The target is the ribonuclease P protein component from Fastidiosibacteraceae.

Target sequence: MQLNSLAKEFILDAKGFSLGFSRICQKVHTKHFSYLIAKGEDLHSGVGVITGKKKVKRAVQRNLCRRLNKEMFRQHKALFEKTMLIVVTNHNAARATKEELWHSINEFLAKYA

Starting antibody Fv, with heavy (HC) and light (LC) chains each numbered sequentially: VH: EVKLHQSGAELVNPGASVKISCKAPGYTDGPDQTEWVKQRPGHGLEWIGEIWEFIGLANYNEKFKDKATFTADTSSNTAYMQLSSLTSDDSAVYYCAKYWGEYWGQGTTVTVSS VL: DIELTQSPSSMYASLGERVTITCKASQDVKGNVNWFQQKPGKSPKTLIYHSDDLDDGVPSRFSGSGSGQDYSLIISSLEFEDMGIYYCLQYFKAKDTFGGGTKLELK

Folding the sequences together gives this model.
């Protein structure tokens, strides 16, 4: 079980988020998450998940949203070379089951790949 | 169900400006997004643009770049659109929306008199 | 900018009829198309997300399909409450575009 094995170098920090937002070249909207994609030769591959407390009140649920999207990124690193992936959690995720959250994640993969 | 609340109808003179508000349930953590849409009577929907509120990044339809200005007040969870130099062509219902139309406001009617 | 050509601009159909409304993009939008219904005097309401995902509470007679540049909204068996104007929206890149709309009237 390797759910939390994504190396820290792939986790966007504040500068990574700022850079990613400034270079968005593609968007994919799903029921539970909006995916913002920035590409560039000078970009390091990375993922950041934004989950606001007012949108998703329960910390367990916020952590679930973060973990599932980071696991998806880890499993599909080849899709994200020179790519910053910003995941914005929709309030619909607040009460969603793990299975429903995975459905949105798989929908993103199908539409992005 | 999330519902966006817009400011009331406006009756204004040509050449004036108007500022329309759009209030959402409070989202203060991280970036959020608001879109603006125009609909003239008997016409279709036109995308005016969007703002990512916490970073101030706005994307405008080129047609509206010199007409509309987006701002936001994150402390009150309110987005604003100012329309300037109003003409009769600006008479329309204006909607705010979020996340590419997942949530809509009730609309604000702007009427520019002659 | 990405243009959407929506067809037809208006149509009449009978109750129980299968209705198809199309939306053609000027370039590949990779499924980034939403569909809306607008009834007179009301705000638009989302029917379909990302080409084929039905929104909660939308009747199953509505469906969406398509890829690349070509997208369709399908009503399998038209009902009286389906009267209104239908719009597509593409949101592939930073700037979005609505289709011109399709006014659906019952015979």
């Amino acid at each position: 079980m390797q759910l939390n094995s994504l190396a820290k170098e792939f986790i966007l920090d504040a500068k990574g988020f700022s850079l990613g937002f400034s270079r968005i070249c593609q968007k994919v909207h799903t029921k539970h998450f909006s995916y913002l994609i920035a590409k560039g030769e000078d970009l390091h591959s990375g993922v950041g998940v934004i989950t606001g407390k007012k949108k998703v009140k329960r910390a367990v649920q916020r952590n679930l949203c973060r973990r599932l999207n980071k696991e998806m990124f880890r499993q599909h690193k080849a899709l994200f070379e020179k790519t910053m992936l910003i995941v914005v959690t929709n309030h619909n995720a607040a009460r969603a089951t793990k299975e429903e959250l995975w459905h949105s994640i798989n929908e993103f993969l199908a539409k992005y790949a | 169900e999330v519902k966006l609340h817009q400011s009331g109808a406006e009756l204004v003179n040509p050449g004036a400006s108007v500022k329309i508000s759009c209030k959402a349930p409070g989202y203060t953590d991280g970036p959020d997004q608001t879109e603006w849409v125009k609909q003239r009577p008997g016409h279709g929907l036109e995308w005016i643009g969007e703002i990512w509120e916490f970073i101030g990044l706005a994307n405008y339809n080129e047609k509206f770049k010199d007409k509309a200005t987006f701002t936001a007040d994150t402390s009150s969870n309110t987005a604003y659109m100012q329309l300037s130099s109003l003409t009769s062509d600006d008479s329309a219902v204006y909607y705010c929306a979020k996340y590419w139309g997942e949530y809509w406001g009730q609309g604000t009617t702007v009427t520019v008199s002659s | 900018d990405i243009e959407l050509t929506q067809s037809p601009s208006s149509m009449y159909a009978s109750l129980g009829e299968r209705v198809t409304i199309t939306c053609k993009a000027s370039q590949d939008v990779k499924g980034n198309v939403n569909w809306f219904q607008q009834k007179p005097g009301k705000s638009p309401k989302t029917l379909i997300y990302h080409s084929d995902d039905l929104d909660d509470g939308v009747p199953s007679r509505f469906s969406g399909s398509g890829s690349g540049q070509d997208y369709s909204l399908i009503i399998s068996s038209l009902e009286f409450e389906d009267m209104g104007i239908y719009y597509c929206l593409q949101y592939f890149k930073a700037k979005d575009t609505f289709g011109g709309g399709t006014k659906l009237e019952l015979k």

All structures and binding outcomes here are computed, and none has been measured.

Problem: Is the HC Y27→F + D32→Y mutant predicted to bind more strongly than our first baseline, the starting design?

Solution: No, it is predicted to be far weaker. In CDR-H1, HC Y27 packs against the target's loop residue K55, and HC D32 forms a salt bridge with it. The mutant has no reliable pose. Losing the charge pair is a plausible cause, but the two mutations cannot be separated.

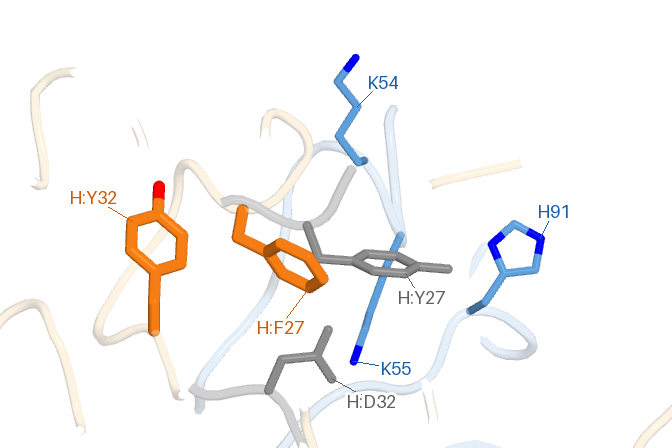
HC Y27→F + D32→Y near target K54, K55 and H91, with old side chains gray, new ones orange and target residues blue. Only one of the repeated predictions is pictured each time, with dashes for its possible hydrogen bonds; some don't hold up in repeat predictions, and the text doesn't count them.

Problem: Could HC Y99→D + E102→R cost the binder some of its grip?

Solution: No, the modelled grip stays much as before. In CDR-H3, HC Y99 packs on target H29 and hydrogen-bonds to K55, while HC E102 hydrogen-bonds to target H29, N90 and N92. Neither replacement keeps a steady contact. The pose shifts, however, and HC W52 and F54 reach target V88 and I50, perhaps compensating with hydrophobic packing. We keep the baseline.

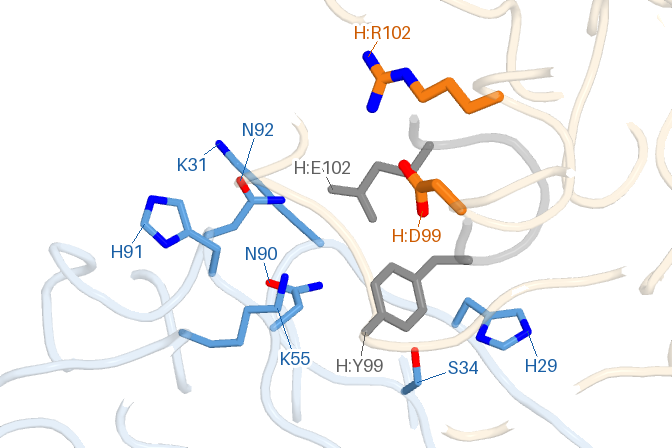
HC Y99→D + E102→R with target H29, K55, N90 and N92.

Problem: What's the binding verdict on HC P31→D?

Solution: Unfavorable, with weaker binding predicted. This CDR-H1 proline rests on target F21 and I50, and the mutant finds no convincing pose. A carboxylate probably suits that greasy surface poorly, and the loop also gives up proline's rigidity.

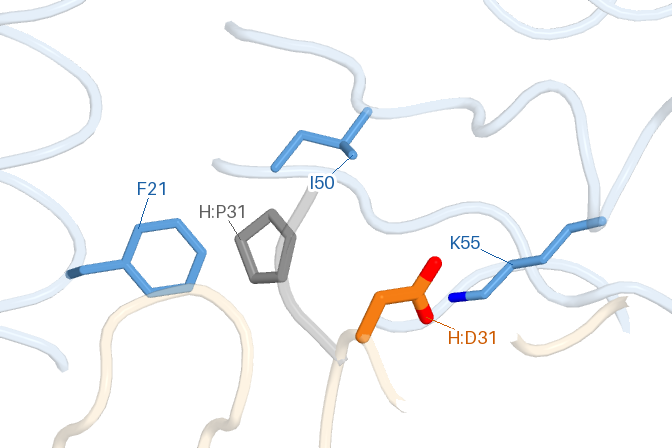
HC P31→D laid onto the baseline pose, beside target F21, I50 and K55.

Problem: Does HC Y99→R + LC Y91→A make a stronger binder?

Solution: No, it is expected to bind about as well, so the baseline stands. HC R99 trades the tyrosine's contacts with target H29 and K55 for packing on N90 and a hydrogen bond to H91. LC position 91, in CDR-L3, only grazes target K27 and H29 with either side chain. The pose shifts, and gains and losses seem to cancel.

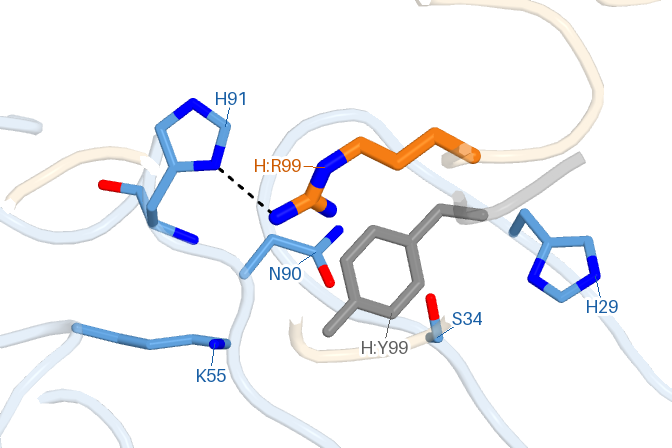
HC Y99→R among target H29, K55, N90 and H91.

Problem: Could HC G30→T loosen the binder's hold?

Solution: Yes, the predicted hold loosens. This CDR-H1 glycine has no steady target contact, and the mutant cannot be placed with confidence, so contacts do not explain the loss. Threonine may restrict the loop's backbone in this particular design.

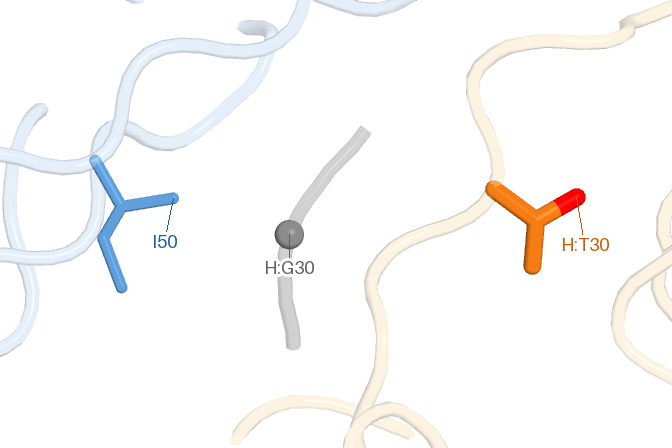
HC G30→T superimposed on the baseline pose, near target I50.

Problem: How does binding fare with HC T28→V?

Solution: Unfavorably, as the computed binding weakens. HC T28, also in CDR-H1, only brushes target K54, and the mutant's pose is uncertain. Valine keeps the branched shape but lacks the hydroxyl, which may matter to the loop in ways the contacts do not reveal.

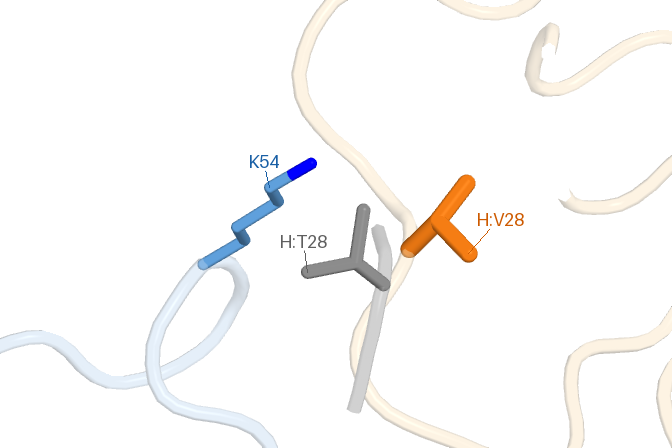
HC T28→V beside target K54.

Problem: Is the HC I55→L mutant a stronger binder?

Solution: No, it is predicted to be weaker. HC I55, in CDR-H2, packs against F21 on a target helix, whereas the leucine mutant has no dependable pose. The two side chains are similarly greasy and equal in size, so the loss presumably concerns shape.

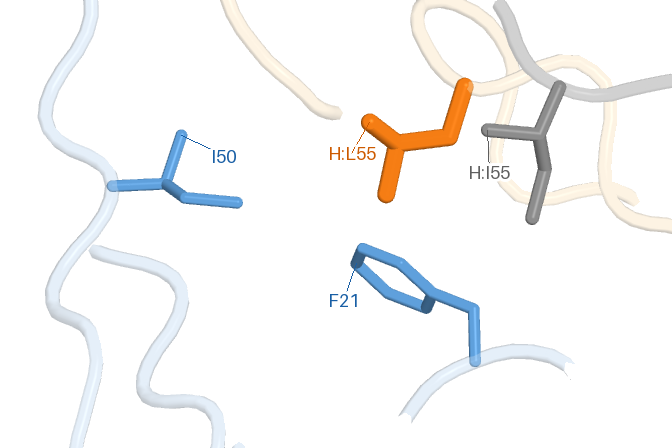
HC I55→L facing target F21 and I50.

Problem: Might LC A94→Y cost the binder some grip?

Solution: Yes, the modelled grip slackens. This CDR-L3 alanine lies at the edge of contact with target K27, and the mutant has no settled pose. A large ring could crowd that lysine, which forms salt bridges with both HC E50 and LC D96.

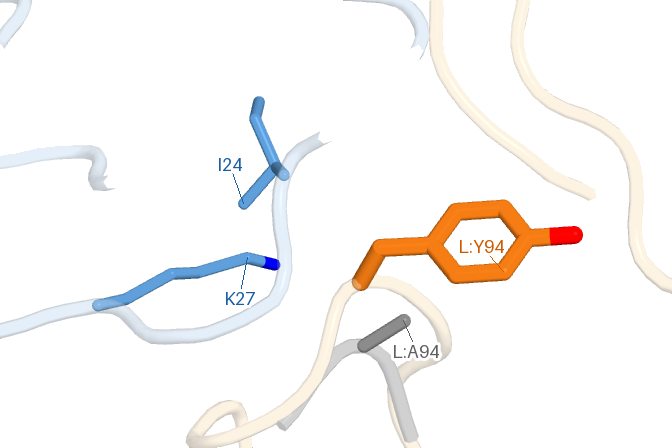
LC A94→Y near target I24 and K27.

Problem: What's the verdict on HC L57→S + LC Y91→R?

Solution: Favorable, with stronger binding predicted, and this mutant becomes the baseline. LC R91 packs on target H29, which the tyrosine only skimmed. In CDR-H2, HC S57 lightly touches target F21 and S22, where leucine grazed F21. Elsewhere, HC W100 gains packing on target V88 and HC E102 a hydrogen bond to H91, while HC D32 loses its salt bridge to target K55. A better fit around the target's strands may explain the gain, but neither mutation can be credited alone.

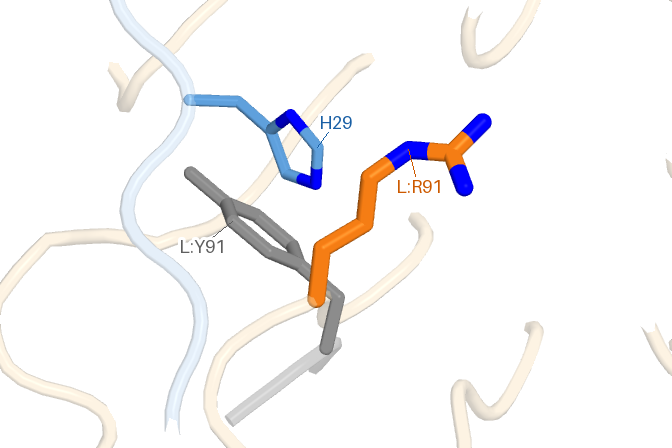
LC Y91→R beside target H29.

Problem: Does LC D96→S strengthen binding?

Solution: No, the prediction is for much weaker binding. LC D96, in CDR-L3, forms a salt bridge with K27 on a target strand. Serine is polar but cannot balance the lysine's charge, which likely explains why no reliable pose emerges.

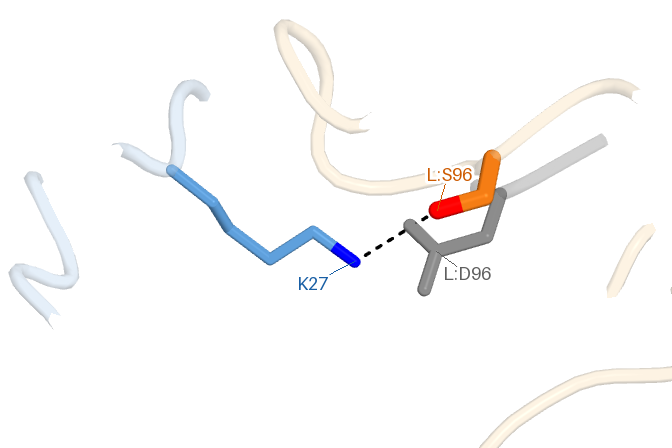
LC D96→S next to target K27.

Problem: Could HC E102→N + LC Y49→F weaken the grip?

Solution: Yes, the computed grip weakens. In this baseline, HC E102 forms a salt bridge with target K55, packs on N90 and H91, and hydrogen-bonds to H91. The framework residue LC Y49 packs on target K31. Neither replacement holds a steady contact, and new hydrogen bonds to the target backbone at C25 and H29 apparently fall short of compensating. Either mutation could be responsible.

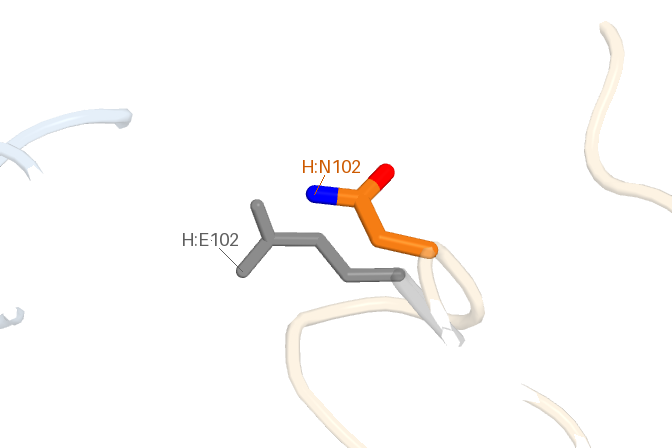
HC E102→N, with the old binder laid onto the new pose and no target residue close enough to draw.

Problem: Where does HC E50→F + LC K30→R leave binding?

Solution: Far weaker, by prediction. HC E50, in CDR-H2, is the other acid paired with target K27, while LC K30, in CDR-L1, scarcely reaches target K111 and A113. The mutant has no trustworthy pose. Replacing a salt-bridging acid with a ring is the likelier cause, since the other mutation keeps its charge, but neither is tested alone.

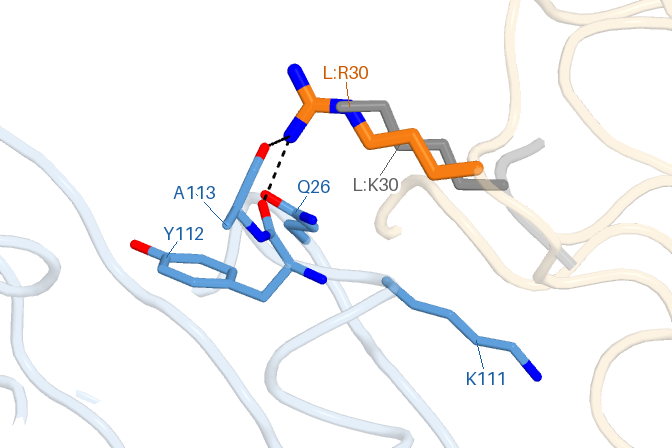
LC K30→R near target Q26, K111, Y112 and A113.

Problem: Is HC E102→F + LC R91→E a stronger binder than the baseline?

Solution: No, it is expected to be far weaker. Phenylalanine cannot reproduce the salt bridge from HC E102 to target K55 or its side-chain hydrogen bonding to H91. The other mutation reverses the charge that rests against target H29. With both changed and no clear pose, we cannot divide the blame.

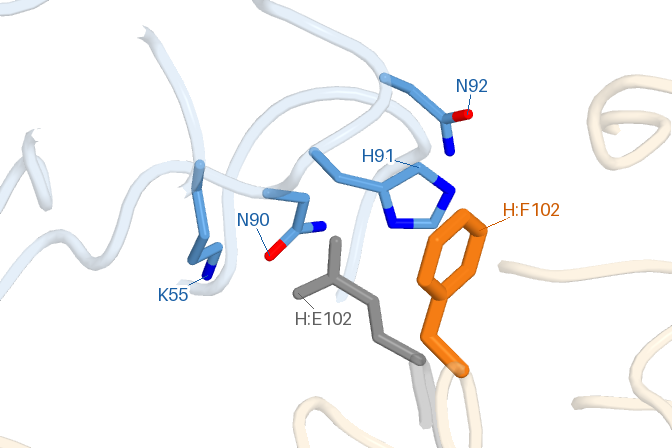
HC E102→F laid onto the baseline pose, with target K55, N90, H91 and N92.

Problem: Could LC D96→Q cost the binder some of its hold?

Solution: Yes, the predicted hold loosens greatly. The salt bridge to target K27 is again removed, and again the pose is unreliable. Glutamine is longer than serine and can hydrogen-bond, yet it too fails, suggesting that the negative charge is what counts.

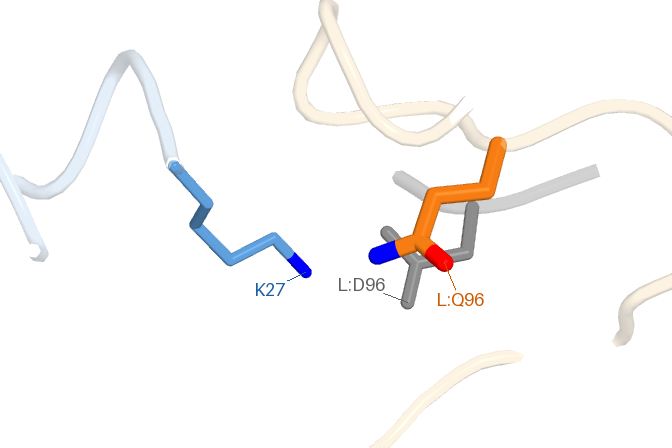
LC D96→Q next to target K27.

Problem: What's the binding verdict on LC D55→G + R91→T?

Solution: Indifferent, with no real change predicted, and the baseline is retained. In CDR-L2, glycine gives up the hydrogen bond from LC D55 to target N92, and HC W100 also loses its packing on target V88. LC T91 still packs on target H29, so that contact does not seem to require arginine's length or charge.

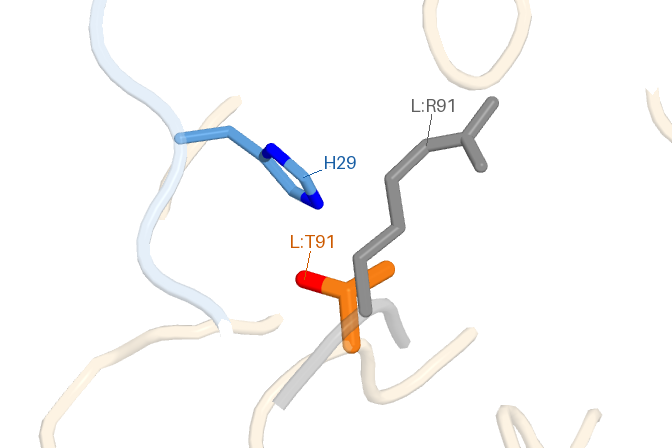
LC R91→T beside target H29.

Problem: Is the HC I55→Y mutant a stronger binder?

Solution: Yes, it is predicted to be far stronger, and it becomes the baseline. HC I55 packs on target S18 and F21, whereas tyrosine spans F17, F21 and I50. Its broad ring probably covers this hydrophobic patch between helix and strand better than either isoleucine or leucine. CDR-H1 also adjusts: HC D29 moves its packing from target K53 to K54, HC P31 packs on target G52, and HC D32 gains a salt bridge to target K54.

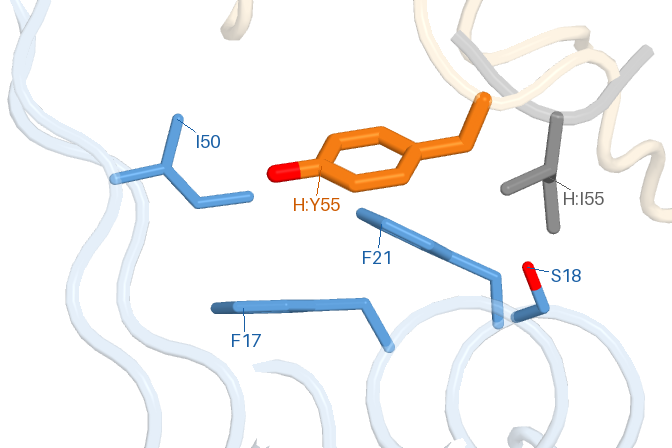
HC I55→Y with target F17, S18, F21 and I50.

Problem: Could LC F92→N + D96→W loosen the grip?

Solution: Yes, the modelled grip loosens sharply. In CDR-L3, LC F92 packs on target Q26 and makes a backbone-to-backbone hydrogen bond with K27, the lysine that LC D96 pairs with. No credible pose remains. Losing the acid could be enough, given the serine and glutamine mutants, so we learn little about the asparagine.

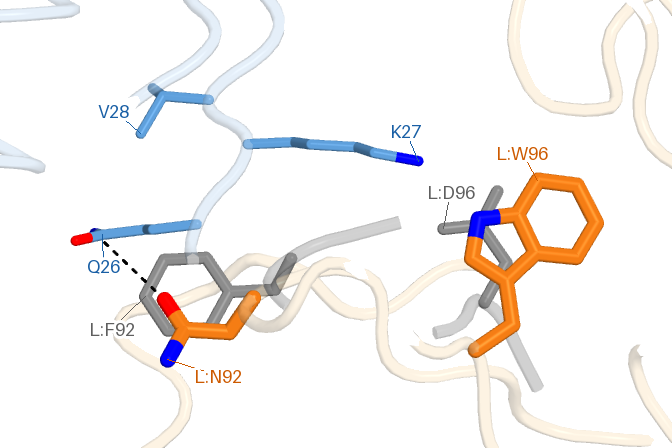
LC F92→N + D96→W along target Q26, K27 and V28.

Problem: What's the verdict on HC G30→T + W100→F?

Solution: Indifferent, with predicted binding about level, so we keep the baseline. HC W100, in CDR-H3, covers target H29, S34, L36 and V88, but the smaller phenylalanine reaches only H29. HC T30 packs on target I50, which glycine hardly touched. HC W52 picks up target V88, while HC D32 loses its salt bridge to target K54. These changes may offset one another. HC G30→T was unfavorable alone in the starting design, so its effect appears to depend on context.

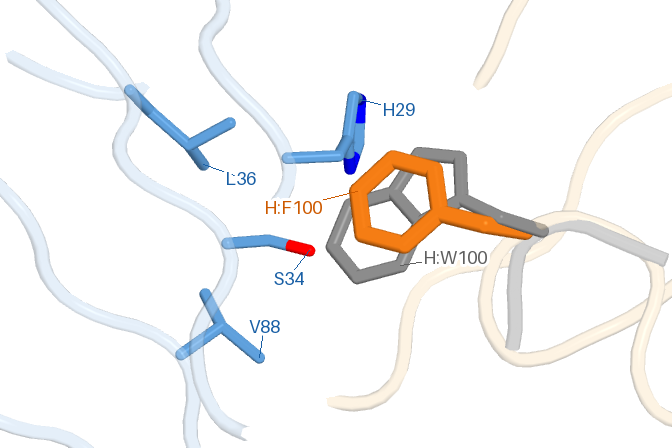
HC W100→F facing target H29, S34, L36 and V88.

The best design overall carries HC I55→Y + HC L57→S + LC Y91→R. It has a confidently modelled interface and is predicted to bind far more strongly than the starting design.

Final sequence: VH: EVKLHQSGAELVNPGASVKISCKAPGYTDGPDQTEWVKQRPGHGLEWIGEIWEFYGSANYNEKFKDKATFTADTSSNTAYMQLSSLTSDDSAVYYCAKYWGEYWGQGTTVTVSS VL: DIELTQSPSSMYASLGERVTITCKASQDVKGNVNWFQQKPGKSPKTLIYHSDDLDDGVPSRFSGSGSGQDYSLIISSLEFEDMGIYYCLQRFKAKDTFGGGTKLELK

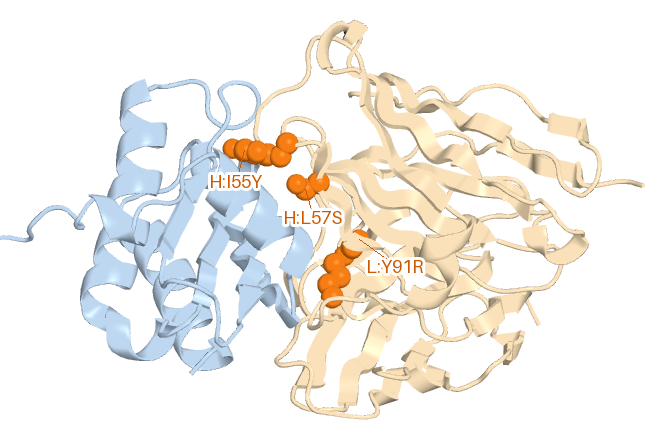
The final complex, with the target pale blue, the binder pale orange and side chains that differ from the start as orange spheres.

So what does this target want from a binder? The predictions favor an aromatic ring at HC 55, where tyrosine covers target F17, F21 and I50, with HC P31 and W52 packing nearby. They also favor acids facing target K27. The evidence is clearest for LC D96, while HC E50 is tested only alongside another mutation.

Around target H29, the predictions favor packing with some freedom of side chain: arginine or threonine at LC 91, and tryptophan or phenylalanine at HC 100, with each alternative tested in a double mutant. HC D32 and E102 supply acids for target K54 and K55, although these pairings vary with the pose, and HC E102 proves replaceable in an early mutant whose pose shifts.

Above all, the predictions argue against removing the negative charge beside target K27. They also disfavor aspartate at HC 31 against the hydrophobic patch, tyrosine at LC 94, and assuming that similar side chains are interchangeable, since HC T28→V and HC I55→L both weaken computed binding.